Side-chain substitutions in a minibinder designed against an NttA domain protein

The target was a T2SS substrate NttA domain-containing protein from Gammaproteobacteria, represented by this sequence: MKNIIFTTLLLASVSIQAQEVSKEQWVAGMKTALPAHFCQQAQYFRQCFNVTAIECEEVAASTTRICLNELNSQIPITLVQPRDGTMWGSKVGACAGTAYETSLIRKRIANDKCNNISNWQ

The starting binder was a helical miniprotein of 63 residues: NKLLNFFILIAVMFLEKGAKDLSEDEMLEMVKEKAEENGIDFDKYKDDFKDLIKKIKKALKEQ

Modelled complex:
């Protein structure tokens, strides 16, 4: 009786850990997800740059791939969601956002909304 | 970023499962269920999720 209860508790613990994702799967998802996120109509990278949706997506896709390559050796082979996805999503996002801004600096729209970082977190 | 991580979760889920046989409406319903589980306001981002789904289907076809 006590041994069965102990085994059942271990199975519940395994269920909590079922959010593991391989690096390869996570990177593949990121290549689609990050440009799509950056280029949502309400996002900083759309609102604060004089770009079309297509131009935003093309630049964001390019910078995402560059940053995934640059960070490749640091990304864990297995990611435990949501913490690893959040942390590495932030690291890749910061890299890609910087590269996006550098690539499109001449198209940057400077106004009170765009220059207030609290609007874009 | 909570929304970015949700976009990643959705893209990974559909690319992993090979969602080529699912309609966009079926995929959108699955996104709604996942949004509720993750504390994401589905109605606020519904059009963005529709757009993400189209991009995921394009990526699946290029496999």
């Amino acid at each position: 009786m006590k041994n069965i209860i102990f085994t059942t508790l271990l199975l519940a613990s395994v269920s909590i850990q079922a959010q593991e994702v391989s690096k390869e799967q996570w990177v593949a998802g990121m290549k689609t997800a990050l440009p799509a996120h950056f280029c949502q109509q309400a996002q900083y990278f759309r609102q604060c740059f004089n770009v079309t949706a297509i131009e935003c997506e093309e630049v964001a896709a390019s910078t995402t791939r560059i940053c995934l390559n640059e960070l490749n050796s640091q990304i864990p082979i297995t990611l435990v969601q949501p913490r690893d996805g959040t942390m590495w999503g932030s690291k890749v996002g910061a890299c890609a956002g910087t590269a996006y801004e550098t690539s499109l600096i001449r198209k940057r729209i400077a106004n009170d909304k765009c220059n207030n970082i609290s609007n874009w977190q | 970023n909570k929304l970015l991580n949700f976009f990643i979760l959705i893209a990974v889920m559909f690319l992993e499962k090979g969602a080529k046989d699912l309609s966009e409406d079926e995929m959108l319903e699955m996104v709604k269920e996942k949004a509720e589980e993750n504390g994401i306001d589905f109605d606020k981002y519904k059009d963005d999720f529709k757009d993400l789904i189209k991009k995921i289907k394009k990526a699946l076809k290029e496999q």

The site centered on a helical stretch of the target from Q25 to H37, where small residues such as G29 and A33 lay among the larger W26, M30 and L34. Target residues E20, V21, Q40, E57 and T86 lay around it. Every structure and binding effect described here was computed, and none was measured.

The binder's first helix supplied most of the interface. Its L3 and L4 rested against target H37, with L4 also reaching L34. Further along, binder F7 covered target A33, A36, H37 and Q40, binder I8 met target W26, M30 and A33, and binder A11, V12, L15 and E16 continued the contact face. From the third helix, D48 formed a hydrogen bond with target Q40, and K55 a salt bridge with target E57.

Round 1 tried F7->T in the first helix, and the result was a better predicted binder. Of the patch that phenylalanine had covered, threonine kept only target A33. Binder D48 also lost its hydrogen bond to target Q40, while binder A11 gained contact with target A33. Removing the bulky ring may have let the helix settle more closely against the target's small side chains. This design became the baseline, the best so far and the one on which further substitutions were made.

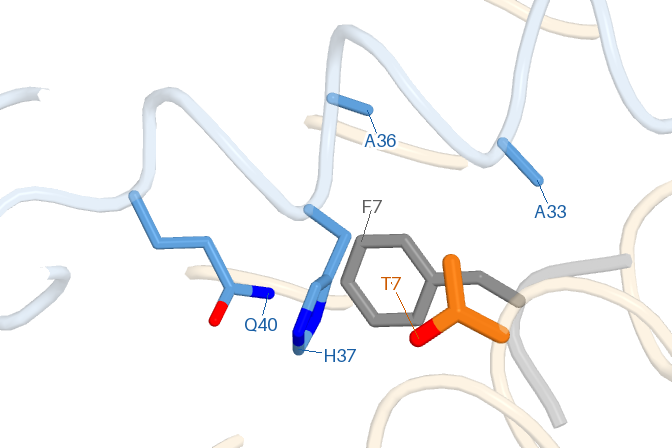
F7->T beside target A33, A36, H37 and Q40, with the old side chain in gray, the new one in orange and the target's residues in blue. The close-ups each come from a single predicted structure, whose polar contacts are dashed; some don't hold up in repeat predictions, and the text doesn't count them.

Round 2 combined L4->E, E16->L and I56->F, for a large predicted loss. In the baseline, L4 lay against target L34 and H37, E16 lay against target Q25, and I56 in the third helix only grazed target T32. The variant could not be placed reliably on the target. Putting a charge into the hydrophobic contact at position 4 was a plausible cause, but the effects of the three substitutions could not be separated.

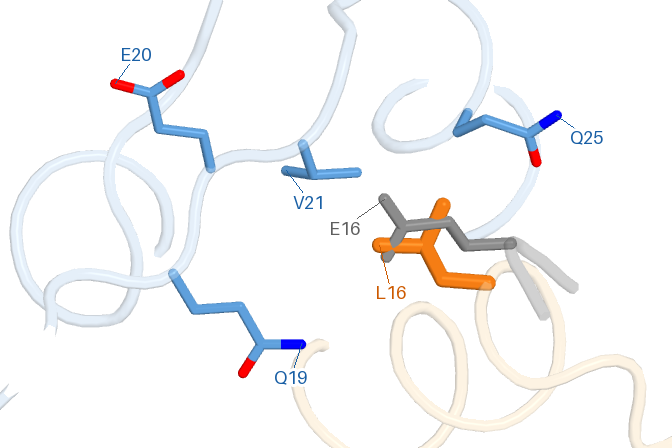
E16->L near target Q19, E20, V21 and Q25, with the variant laid onto the earlier design's pose.

In round 3, E16->D, L52->E and K55->I together were computed to be strongly unfavorable. The shorter aspartate no longer reached target Q25, and binder V12 lost its contacts with target V21 and W26. On the third helix, E52 met target A36, which the leucine had only brushed, and I55 lay against target T32, A36 and E57 but could not form the lysine's salt bridge. The new contacts apparently did not make up for those lost.

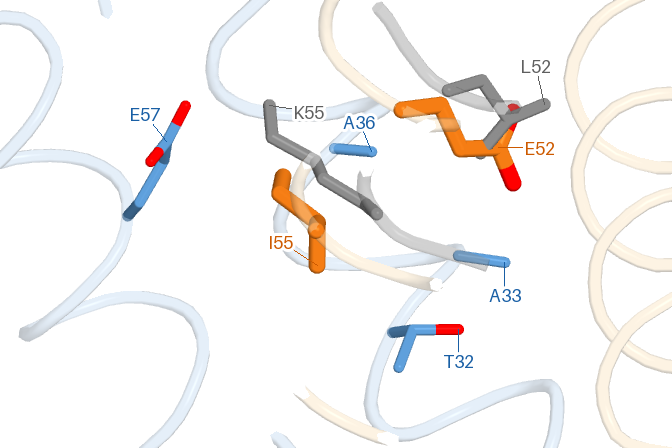
K55->I and L52->E with target T32, A33, A36 and E57.

Round 4 changed the binder's first residue, N1->L, and made it much less likely to bind, by the model. The asparagine, in a loop ahead of the first helix, had made glancing contact with target H37, and the leucine made equally faint contact with target S90. These contacts did not explain so large an effect.

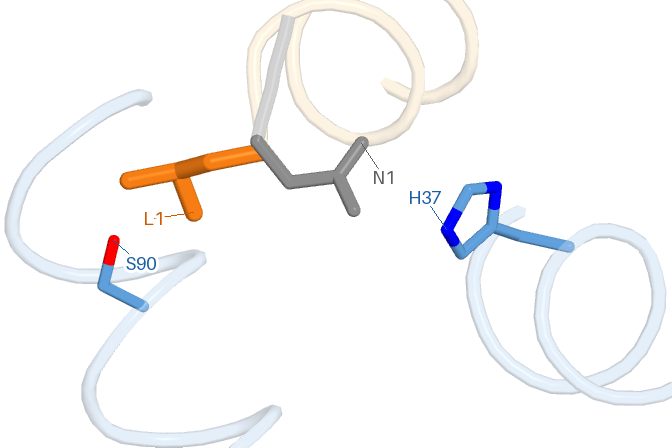
N1->L with target H37 and S90.

L4->N, in round 5, gave a much poorer predicted binder. Without the leucine that had rested on target L34 and H37, the model found no dependable arrangement for the complex. Both polar replacements at this position, glutamate in round 2 and asparagine here on its own, ended that way, which suggested that the leucine served as a hydrophobic anchor.

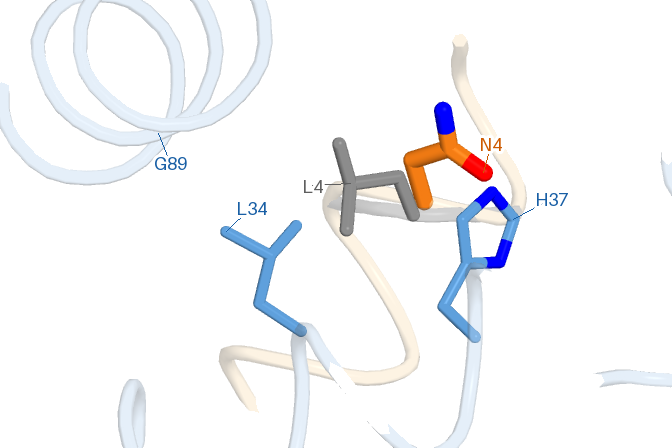
L4->N near target L34, H37 and G89, with the variant superimposed on the earlier design's pose.

Round 6 tested I8->M, which brought a large predicted loss. Isoleucine had sat in the middle of the interface against target W26, M30 and A33, and with methionine the binder's placement became uncertain. Both side chains are hydrophobic, so shape probably mattered: a compact, branched residue may have fitted where a longer, more flexible one did not.

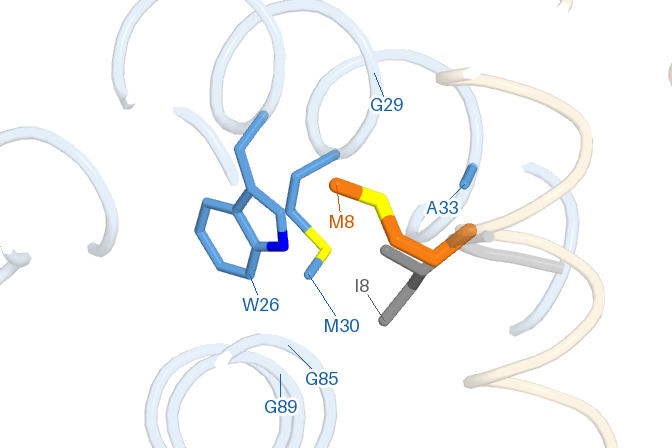
I8->M among target W26, G29, M30, A33, G85 and G89.

With N5->R in round 7, the model judged the design far less likely to bind. Asparagine had lain against target T86, whereas the arginine variant had no trustworthy pose from which to read contacts. A long, charged side chain may have been hard to accommodate on this flank of the first helix.

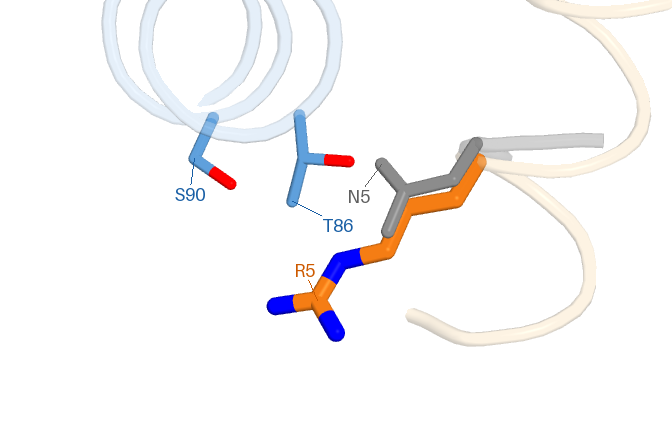
N5->R with target T86 and S90.

Round 8 made T7->S, K55->I and A59->V, a set computed to be highly unfavorable. The binder adopted a different pose. Position 7 left target A33 for S90, position 55 exchanged its salt bridge with target E57 for contacts with L71 and K91, and position 59 moved from the fringe of target T32 to C95 and T98. Both variants containing K55->I fared badly, consistent with a useful salt bridge, although neither tested that substitution alone.

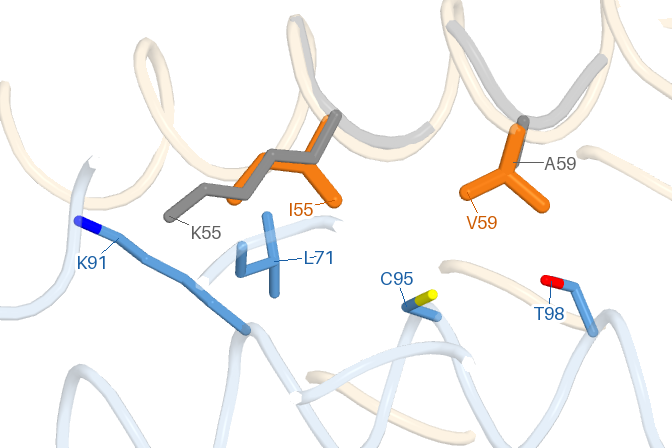
K55->I and A59->V near target L71, K91, C95 and T98, with the old binder laid onto the new pose.

Round 9 tried E16->Q and produced a predicted gain. Glutamine lay against target Q25 just as glutamate had, so the contacts alone did not account for it. One possibility was that removing a negative charge eased repulsion from nearby target E20 while preserving the side chain's length and polarity. The earlier leucine and aspartate, each tried alongside other changes, had not offered that combination. Q16 joined T7 in the baseline.

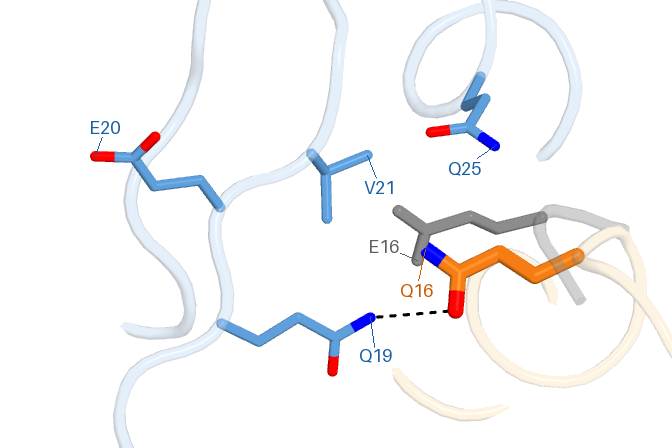
E16->Q with target Q19, E20, V21 and Q25.

In round 10, L3->H made a much poorer predicted binder. Histidine kept the leucine's contact with target H37 and even added a hydrogen bond to it. A polar group must give up interactions with water to form such a bond, so the exchange may have been worth less than the nonpolar contact that leucine provided.

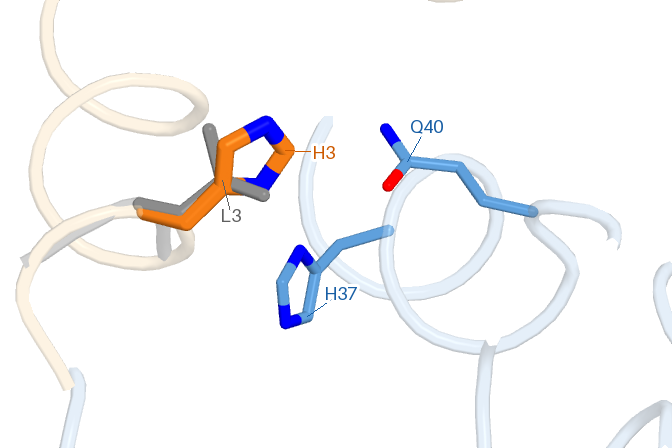
L3->H with target H37 and Q40.

Round 11, L9->M, left predicted binding essentially unchanged. Leucine had only skimmed target Q81, and methionine made no consistent contact with the target. Methionine thus seemed tolerable at this peripheral position, in contrast to the central position 8 next door. The baseline kept L9.

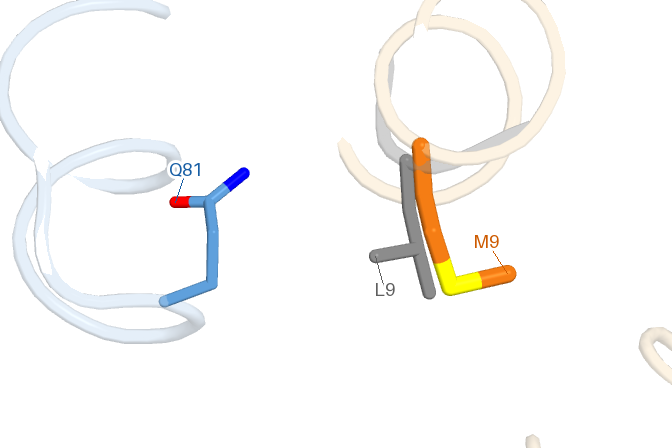
L9->M with target Q81.

V12->T followed in round 12 and was computed to be very unfavorable. Threonine is close to valine in size and shape, and it touched the same target residues, V21 and W26. The likely difference was chemical: a hydroxyl replaced a methyl group against a hydrophobic surface, where it would be partly hidden from water with little in return.

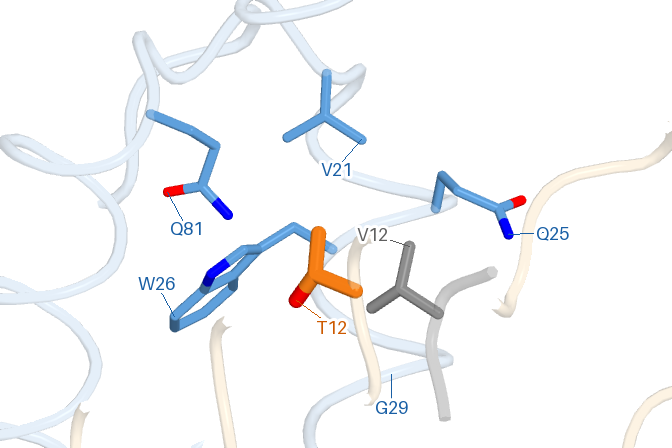
V12->T among target V21, Q25, W26, G29 and Q81.

Round 13 returned to position 5 with N5->F, a predicted loss. The ring retained the asparagine's contact with target T86 and extended to G89, yet covering more surface did not help. The setback was milder than with arginine, and both results fitted the idea that this position disfavored large side chains.

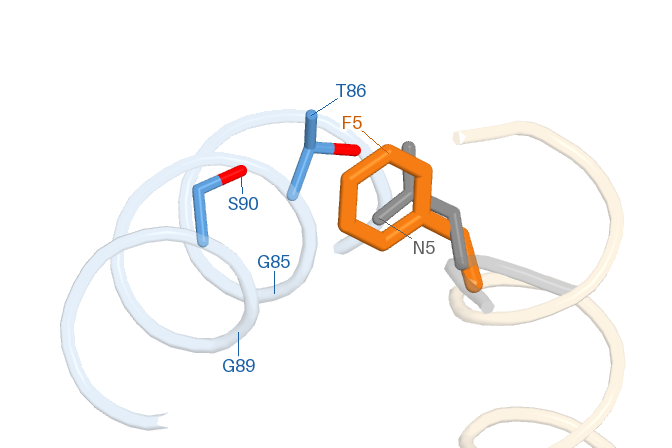
N5->F with target G85, T86, G89 and S90.

After L3->Q in round 14, the design was less likely to bind, by the model. Leucine had rested against target H37, but glutamine hardly reached it. The penalty was smaller than for histidine, though both polar replacements pointed toward a preference for a nonpolar side chain here.

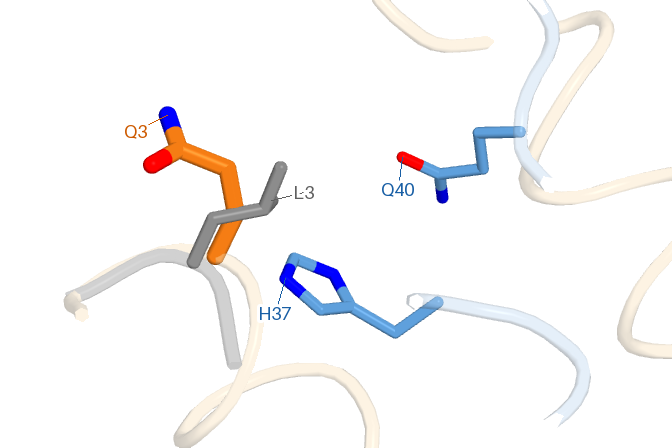
L3->Q with target H37 and Q40.

Round 15 combined L15->I, K17->M and D48->E, yielding a better predicted binder. Position 15 shifted its contact from target A28 to Q25. Position 17 had no stable contact before or after, and E48 lay against target Q40 as the aspartate had. Elsewhere, binder Q16 gained a hydrogen bond to the backbone of target E20, while binder I8 lost contact with target W26. The first helix may have adjusted its seating, but no single substitution could be credited. All three entered the baseline.

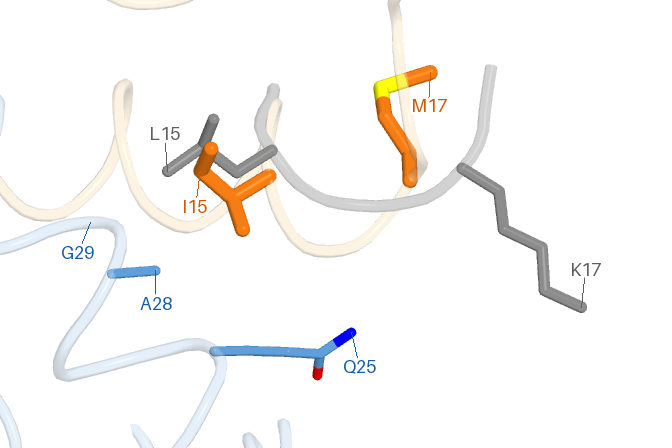
L15->I and K17->M with target Q25, A28 and G29.

Round 16 brought together N5->Y, D25->E and D51->E, and the predicted loss was large. Asparagine by now only brushed target T86, whereas tyrosine pressed against both T86 and S90. Binder positions 25 and 51, in the second and third helices, had no lasting target contact in either design. Given the other bulky replacements at position 5, tyrosine was the likeliest cause, though it was not tested alone.

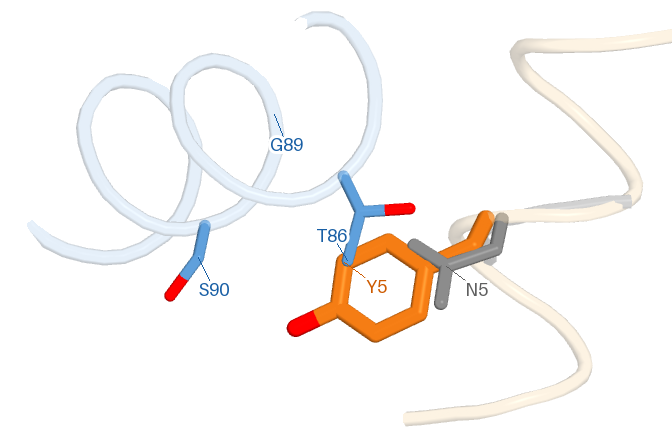
N5->Y with target T86, G89 and S90.

The best design overall was the one from round 15, carrying F7->T, L15->I, E16->Q, K17->M and D48->E. It was a far better predicted binder than the starting design, and its interface was modelled with confidence.

Its sequence was: NKLLNFTILIAVMFIQMGAKDLSEDEMLEMVKEKAEENGIDFDKYKDEFKDLIKKIKKALKEQ

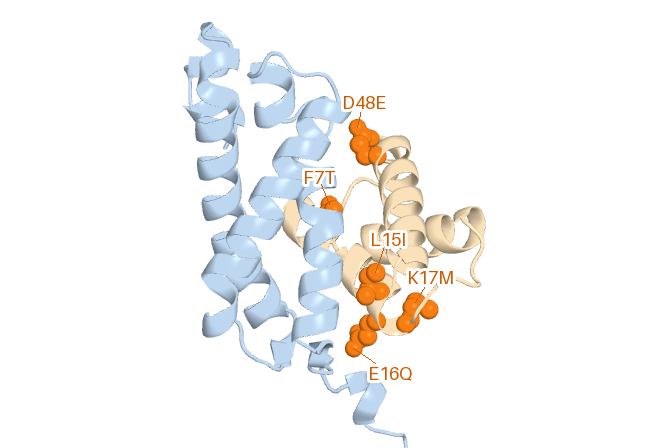
The whole final complex, with the target in pale blue, the binder in pale orange and the side chains that differ from the start as orange spheres.

For this target, the predictions favored a binder helix with a closely fitted, mostly nonpolar face. That meant leucines at positions 3 and 4 for the target's H37 and L34 patch, isoleucine at 8 for target M30 and A33, and valine at 12 for target V21 and W26. Opposite target G29 and A33, the best design used the small T7 and A11, with threonine preferred over phenylalanine. Near target E20 and Q25, neutral glutamine was favored over glutamate at binder position 16. Binder I15 against target Q25, E48 against target Q40 and K55 paired with target E57 completed the interface, though their separate contributions were not established.

The predictions argued against polar residues at binder positions 3, 4 and 12, methionine at 8, bulky side chains at 5 and, for unclear reasons, leucine at 1. More tentatively, they discouraged giving up the salt bridge at 55. An added contact or hydrogen bond was not enough to ensure a predicted gain, and matching each side chain's size and polarity to the surface it faced appeared to matter more.